Client: The target is a bacterial glutaredoxin domain-containing protein: MSTEQFPHRIVILPARRCRRSRKIMQYLDERGIPYTRIPLETDEGVAIAQRYNMRASPGILVDGVSHNPFEILDPDRCRVDEEKARALFGPHRGQ

My starting nanobody, numbered sequentially, is: EVQLVESGGGLVQPGGSLRLSCTASGMIFRIILMGWYRQAPGNQRELAATINSDGKITYADSVKGRFTISRDKNTVYLQMNSLKPEDTAVYYCHLLILDYSDNIALYWGQGTQVTVSS

Structure prediction before any mutation:
């Protein structure tokens, strides 16, 4: 009976004035993908970042698994890579 | 690169006081949290006191009322009053930051021995 339950399967831990945080949240917002927002500047955000040993802003949890934002960003341009983002955030309908 | 410089430990009698300090230096964009954890022999490292970027302070129940954390820019202080033998531990400065590339980094100091002994 474990135990970090969030209202949504996707949790984003953004930082203020972080471009990556803004771009990833914009991606989710534009596509109507629900997520829980827990800012890194809050006590809850700090606790989650420490527990999951998060190394980059924004922190990302999907189904309780921590993901580095660079998994879904173009490494040279700080842009969301649609194919990778869909693979991570999409539930999926199979093939 | 970030460096932590700790000071202030030592040997003190029960009822005494010590003040720890820790200064962070290097390429720091924002400090999210600073504070102190401690580790007694044979135990796991545990929180003693932290202060976050909004100024909110958290204390372990075992030190509440006796320890006071404060922060001045990149330096955090722990005033430890009414010290007890059970406060004997290595105290580690702890820092969580964002760097200029928005990476989250966790740092620990080298540890400062506090010994409370009659």
């Amino acid at each position: 009976m474990s135990t970090e339950q969030f209202p949504h399967r996707i949790v984003i831990l953004p930082a203020r004035r972080c471009r990556r945080s803004r771009k990833i949240m914009q991606y989710l917002d534009e596509r109507g993908i629900p997520y829980t927002r827990i800012p890194l500047e809050t006590d809850e955000g700090v606790a989650i970042a420490q527990r999951y040993n998060m190394r980059a802003s924004p922190g990302i949890l999907v189904d309780g698994v921590s993901h580095n934002p660079f998994e879904i960003l173009d490494p040279d341009r700080c842009r969301v890579d649609e194919e990778k983002a869909r693979a991570l955030f999409g539930p999926h309908r199979g093939q | 690169e970030v460096q932590l410089v700790e000071s202030g430990g030592g040997l003190v009698q029960p009822g005494g006081s010590l003040r720890l300090s820790c200064t962070a230096s290097g390429m720091i964009f924002r400090i999210i949290l600073m504070g102190w954890y401690r580790q007694a022999p044979g135990n796991q490292r545990e929180l003693a006191a932290t202060i976050n970027s909004d100024g909110k302070i958290t204390y372990a129940d075992s030190v509440k009322g006796r320890f006071t954390i404060s922060r001045d820019k990149n330096t955090v202080y722990l005033q430890m009053n009414s010290l007890k033998p059970e406060d004997t531990a290595v105290y580690y400065c702890h820092l969580l930051i964002l760097d200029y590339s928005d990476n989250i980094a966790l740092y620990w100091g080298q540890g400062t021995q506090v010994t409370v002994s009659s």

Consultant: Every structure and binding effect here is computed rather than measured.

Client: I need a binder at least as good as the incumbent, which for now is the starting design. Does p.Ile104Val clear that bar? Ile104, in CDR3, packs against target Leu40, Met54, Arg55, Ala56 and Ser57, with a backbone hydrogen bond to Arg55.

Consultant: No, it is predicted to fall short, and no reliable binding pose emerges. Valine is just one carbon smaller, so this largely hydrophobic patch probably needs isoleucine's full reach.

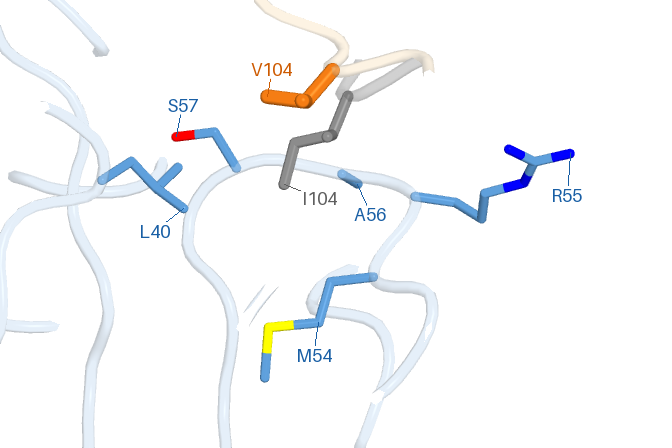
The p.Ile104Val variant on the earlier pose, with the old side chain gray, the new one orange, and target Leu40 and Met54 to Ser57 blue. Dashes in these pictures mark polar contacts in a single prediction; only those that persist from model to model count as bonds in the text.

Client: Evaluate p.Ile32Leu in CDR1, where the isoleucine rests against target Glu41.

Consultant: Predicted affinity increases, making this the incumbent. Leu32 packs against target Leu40 instead. Moving the branch point outward seems to give it a more suitable, hydrophobic partner.

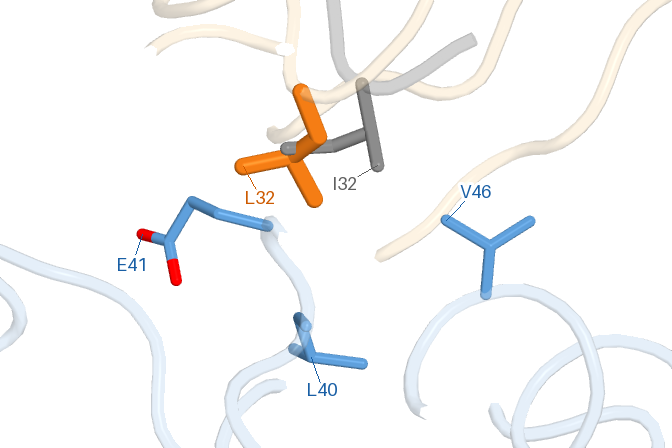
The p.Ile32Leu substitution with target Leu40, Glu41 and Val46.

Client: Next door, Leu33 contacts target Val46. Is p.Leu33Met predicted to bind better or worse?

Consultant: Neither; it is predicted to bind about the same, so Leu33 stays. Methionine also reaches Val46, suggesting that either sizeable hydrophobic side chain serves.

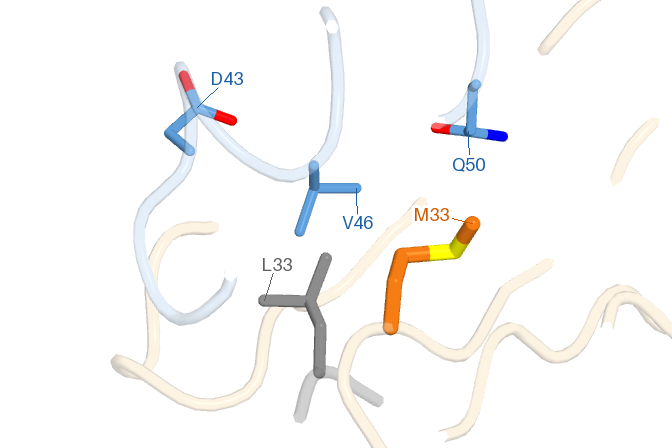
The p.Leu33Met substitution with target Asp43, Val46 and Gln50.

Client: Does predicted binding go down with p.Thr58Lys + p.Ser101Arg + p.Ile104Asp? Thr58, in CDR2, has no lasting contact, Ser101 in CDR3 hydrogen-bonds through its backbone to target Arg20, and Ile104 occupies its patch.

Consultant: Yes, predicted binding drops sharply, leaving no dependable pose. Aspartate would bring charge into a hydrophobic site, and Arg101 might repel the target's arginines, but this variant cannot separate those effects.

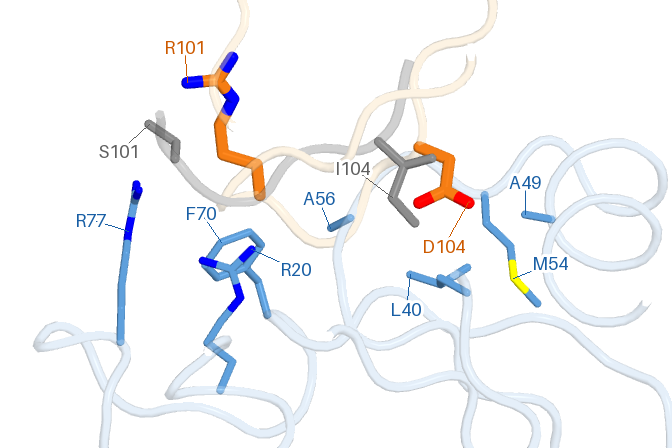
The p.Ile104Asp and p.Ser101Arg substitutions on the earlier pose, with target residues including Arg20, Leu40 and Met54.

Client: Is p.Asp54Asn + p.Ile104Val an upgrade or a downgrade? Binder Asp54, in CDR2, forms a salt bridge with target Arg16, and Ile104 sits against target Leu40 and Met54.

Consultant: A large predicted downgrade, again without a trustworthy pose. Valine is already unfavorable alone, and neutralizing the salt bridge may compound the loss.

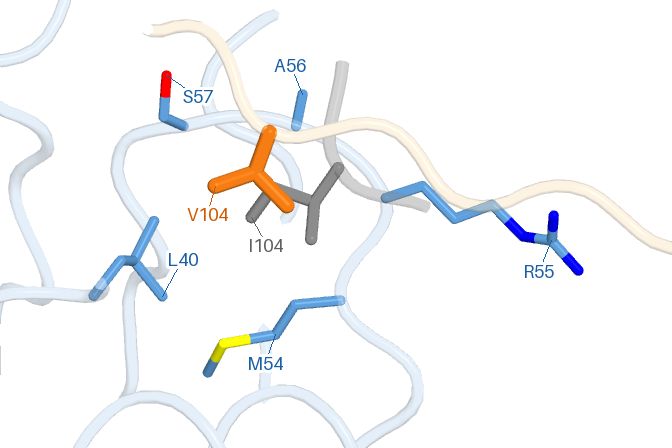
The p.Ile104Val substitution with target Leu40 and Met54 to Ser57.

Client: Does p.Ser101Asp + p.Asp102His at least match the incumbent? Both CDR3 residues hydrogen-bond through their backbones to target Arg20. Asp102 also packs on target Cys18 and pairs backbones with Ser57.

Consultant: Yes, and it is predicted to surpass it by far, becoming the incumbent. Those contacts persist, and His102 adds a hydrogen bond to the backbone of target Arg17, although binder Arg30 stops packing against target Arg16. Histidine can donate a hydrogen bond where aspartate ordinarily cannot, and Asp101 keeps a negative charge near the target's arginines. Either or both could explain the gain.

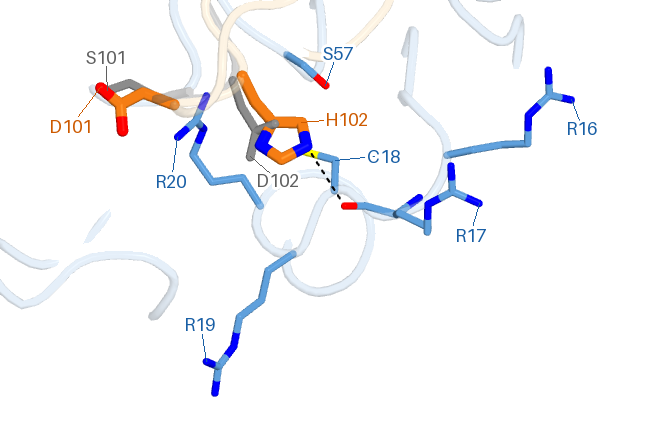
The p.Asp102His and p.Ser101Asp substitutions with target Arg16 to Arg20 and Ser57.

Client: What is the effect of p.Leu33Val + p.Leu98Ala + p.Ile104Glu? Leu33 meets target Val46, Leu98 in CDR3 grazes target Ala15 and Ser57, and Ile104 fills its usual site.

Consultant: Predicted affinity decreases greatly, and the model finds no convincing pose. Shrinking both leucines while putting a charge at 104 probably removes too much hydrophobic packing.

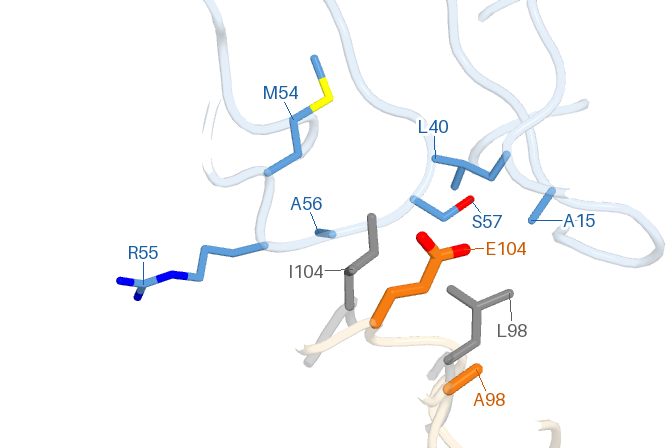
The p.Ile104Glu and p.Leu98Ala substitutions on the earlier pose, with target residues including Ala15, Leu40 and Met54.

Client: Would p.Phe29His + p.Ser53Arg + p.Asp101Asn be expected to bind better or worse? Phe29 in CDR1 brushes target Arg16, Ser53 in CDR2 brushes target Glu41, and Asp101 has its backbone bond to Arg20.

Consultant: Much worse, by prediction. Neither His29 nor Arg53 finds a steady partner. Asn101 keeps the backbone bond, but binder Leu32 loses target Leu40, and His102 loses its bond to Arg17. Added positive charge and lost negative charge may suit the arginine-rich loop poorly, though no single substitution can be blamed.

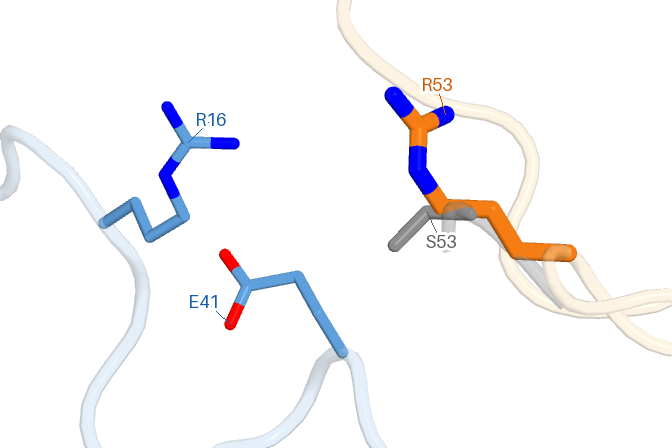
The p.Ser53Arg substitution with target Arg16 and Glu41.

Client: Does computed binding fall after p.Leu32Arg + p.Leu96Lys + p.His102Gln? Leu32 lies against target Leu40 and Glu41, Leu96 in CDR3 against target Gln50, and His102 engages Arg17, Cys18, Arg20 and Ser57.

Consultant: Yes, it is expected to fall steeply, with no credible pose. Both packing leucines become charged and the histidine ring disappears, and any of these could be costly.

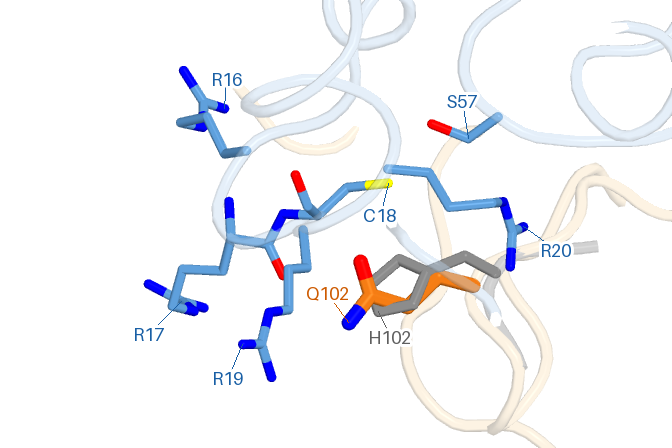
The p.His102Gln substitution on the earlier pose, with target Arg16 to Arg20 and Ser57.

Client: Upgrade or downgrade for p.Arg30Ile + p.Asp54Arg + p.Leu106Pro? Arg30, in CDR1, forms a salt bridge with target Glu41 and bonds to the Arg16 backbone, close to positively charged Arg17. Asp54 now only skims Glu41, and Leu106 in CDR3 has no steady contact.

Consultant: A predicted upgrade, and the new incumbent. Ile30 packs against target Arg16, Arg54 packs against Glu41, and Pro106 makes no lasting contact. Binder His102 gains a bond to the Arg16 backbone. Moving positive charge from beside Arg17 toward the acidic stretch plausibly helps, but the credit belongs to the set.

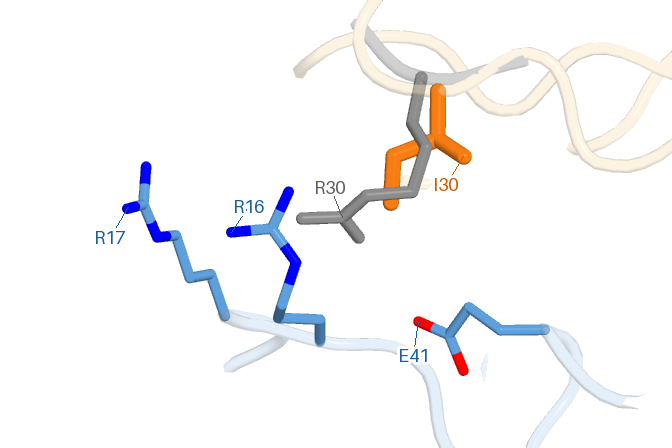
The p.Arg30Ile substitution with target Arg16, Arg17 and Glu41.

Client: Does p.Asn52Thr + p.Ser53Leu + p.Ala105Leu hold up against that? In CDR2, Asn52 hydrogen-bonds to target Asp43 and Ser53 to the Glu41 backbone. Ala105, in CDR3, has no steady partner.

Consultant: Yes, it is predicted to do better and takes over. Thr52 keeps the Asp43 bond, Leu53 packs against Glu41, and Leu105 stays unengaged. Binder Leu32 moves from target Leu40 and Glu41 to Val46, Arg54 meets target Thr42, and binder Lys56 loses its salt bridge with Asp43. The new packing may outweigh the lost polar contacts.

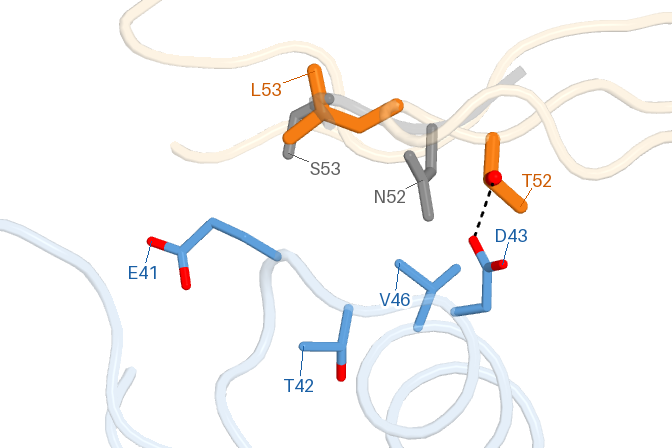
The p.Asn52Thr and p.Ser53Leu substitutions with target Glu41, Thr42, Asp43 and Val46.

Client: Evaluate p.Leu33Pro. Leu33 now touches both Val46 and Gln50 on a target helix.

Consultant: Predicted affinity decreases. Pro33 retains Val46 but not Gln50, which binder Leu96 picks up. Proline has less reach than leucine or methionine and may also strain the backbone.

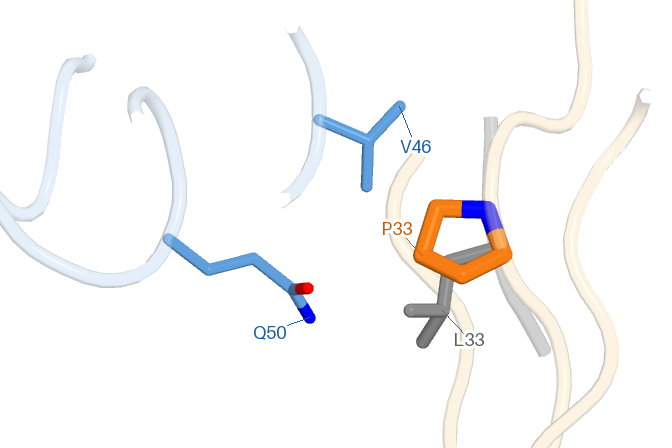
The p.Leu33Pro substitution with target Val46 and Gln50.

Client: Is p.Leu98Ile + p.Asn103Pro better or worse? Leu98 packs against target Ala15, while Asn103 in CDR3 lightly touches target Arg20, Arg55 and Ala56.

Consultant: Far worse in the prediction. Ile98 trades Ala15 for target Leu40, and Pro103 keeps the same faint contacts. That hardly explains so large a loss, though proline might distort the backbone between binder His102 and Ile104.

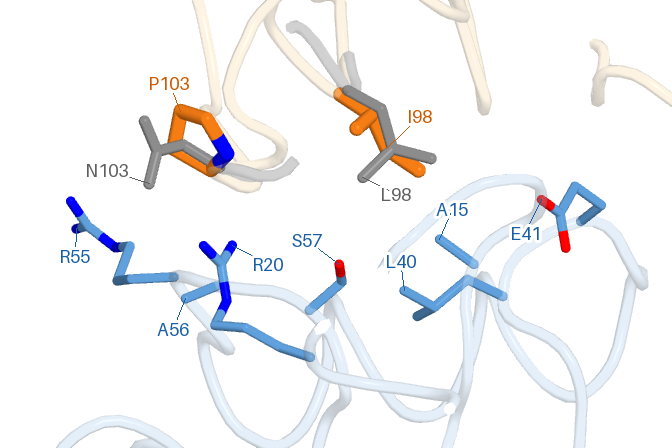
The p.Leu98Ile and p.Asn103Pro substitutions with target residues including Ala15, Arg20, Leu40 and Arg55.

Client: Does modelled binding drop with p.Ile30Val + p.Arg54Tyr + p.Pro106Arg? Ile30 now just grazes target Arg16 and Glu41, Arg54 leans on target Thr42, and Pro106 skims target Arg55.

Consultant: No, predicted binding stays level, so the incumbent remains. Val30 has no steady contact, and Tyr54 covers Glu41 and Thr42. Arg106 hydrogen-bonds to target Gln50 and the backbones of Ala49 and Met54, and packs against Asn53. Binder Leu32 gains Glu41, and His94 and Leu96 gain Gln50. However, Arg106 sits near the like charge of Arg55, and Leu98 loses Ala15, which may cancel those gains.

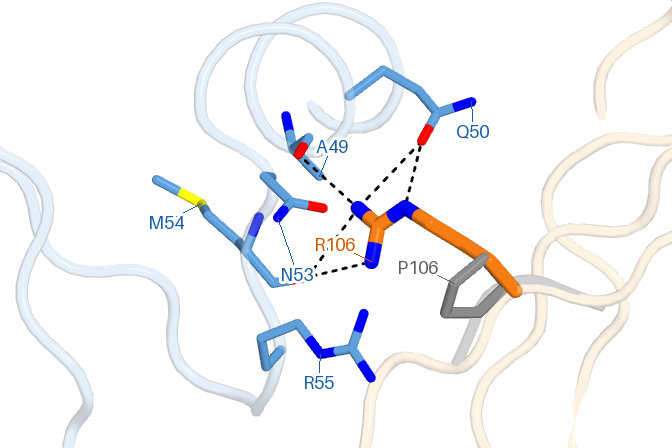
The p.Pro106Arg substitution with target Ala49, Gln50, Asn53, Met54 and Arg55.

Client: Is p.Ile104Asp alone an upgrade or a downgrade? Ile104 still packs against target Leu40, Met54, Arg55 and Ala56, with its backbone bond to Arg55.

Consultant: A severe predicted downgrade. Asp104 only brushes Arg55, and the pose shifts. Binder Leu32 loses target Val46, Asp101 its bond to Arg20, and His102 its bond to Arg16. A nearby arginine apparently cannot compensate for the lost hydrophobic anchor.

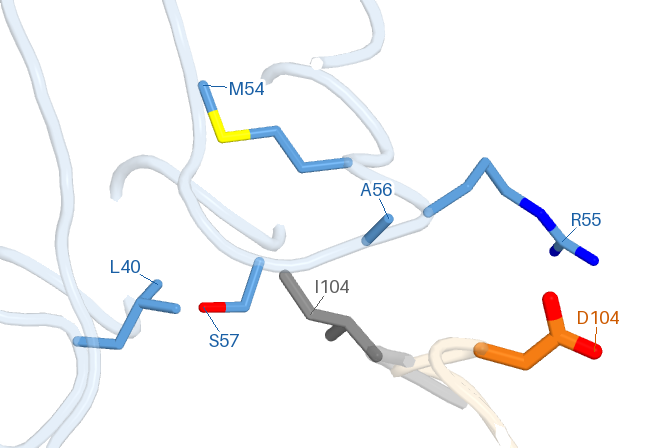
The p.Ile104Asp substitution with target Leu40 and Met54 to Ser57.

Client: Does p.Leu98Phe meet the bar, given that Leu98 rests on target Ala15?

Consultant: No, it is predicted to fall short. Phe98 touches target Ala15, Leu40 and Glu41, but binder Arg54 loses Thr42 and His102 loses its Arg17 bond. The ring probably fits less well than leucine and nudges other contacts apart.

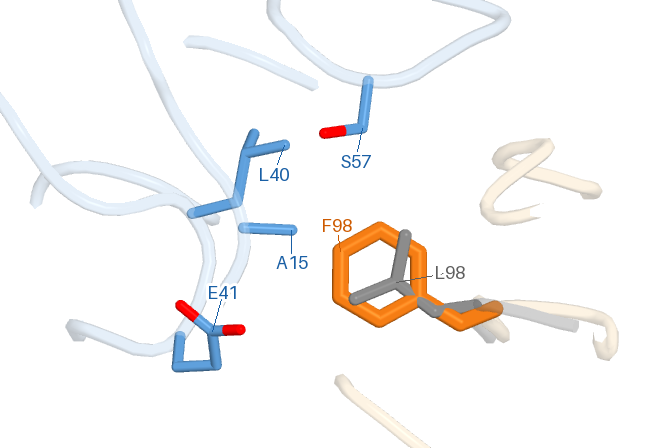
The p.Leu98Phe substitution with target Ala15, Leu40, Glu41 and Ser57.

Client: Assess p.Leu32Asn + p.Leu33Gly + p.Arg54Gln. Both leucines contact target Val46, Leu33 also reaches Gln50, and Arg54 meets target Thr42.

Consultant: Predicted affinity decreases substantially. Asn32 shifts to target Leu40, Gly33 scarcely reaches Val46, Gln54 has no stable partner, and binder His102 loses its Arg16 bond. Uncovering Val46 is a likely cause, although this variant does not isolate it.

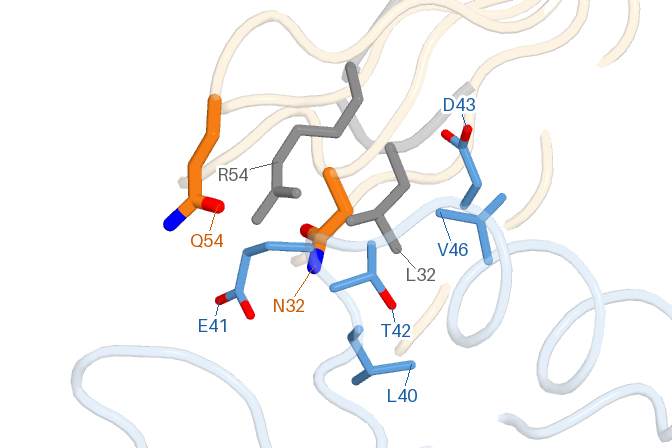
The p.Leu32Asn and p.Arg54Gln substitutions with target Leu40 to Asp43 and Val46.

Client: Is p.Arg54His + p.Asn103Gln predicted to bind better or worse? Arg54 packs against target Thr42, and Asn103 lightly touches target Arg20, Arg55 and Ala56.

Consultant: Worse, according to the model. His54 exchanges the Thr42 packing for a hydrogen bond to the Glu41 backbone, while Gln103 keeps the same light contacts. The packing may be worth more than that bond, but either substitution could be responsible.

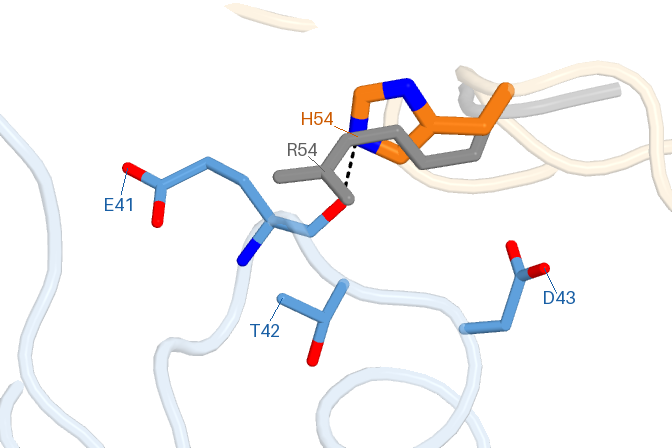
The p.Arg54His substitution with target Glu41, Thr42 and Asp43.

Client: Which design is best overall?

Consultant: The one carrying p.Arg30Ile + p.Ile32Leu + p.Asn52Thr + p.Ser53Leu + p.Asp54Arg + p.Ser101Asp + p.Asp102His + p.Ala105Leu + p.Leu106Pro. It has a confidently modelled interface and is predicted to bind far better than the start.

Its sequence is: EVQLVESGGGLVQPGGSLRLSCTASGMIFIILLMGWYRQAPGNQRELAATITLRGKITYADSVKGRFTISRDKNTVYLQMNSLKPEDTAVYYCHLLILDYDHNILPYWGQGTQVTVSS

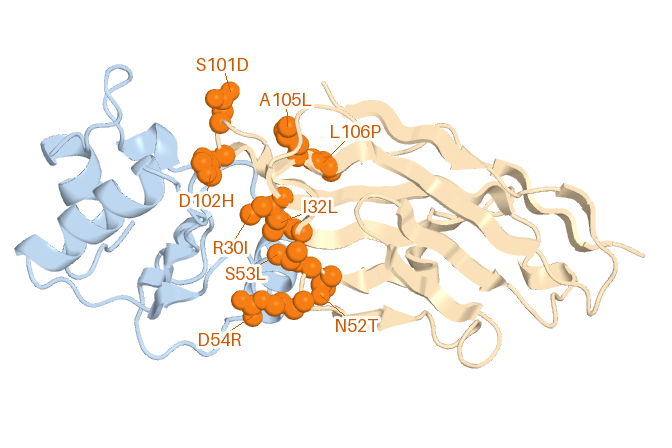
The final complex, with the target pale blue, the binder pale orange and side chains that differ from the start as orange spheres.

Client: What does this target want from a binder?

Consultant: Above all, the predictions favor isoleucine at binder position 104, against target Leu40 and Met54 to Ala56. Beside it they favor the Asp101 and His102 pair, which hydrogen-bonds along the target's arginine-rich stretch and packs against Cys18.

They also favor leucine at binder position 32 and leucine or methionine at 33 to cover target Val46, with Leu98 against Ala15. In CDR2, the preferred combination has Thr52 donating a hydrogen bond to target Asp43, and Leu53 and Arg54 packing against Glu41 and Thr42. Positions 54 and 106 seem to allow some variety.

The predictions argue against shrinking or charging 104, proline at 33 and phenylalanine at 98. Less certainly, since the evidence comes from combined substitutions, they disfavor polar replacements for the packing leucines, proline at 103 and extra positive charge near the target's arginines. Added contacts alone do not reliably improve predicted binding, particularly when existing ones are disturbed.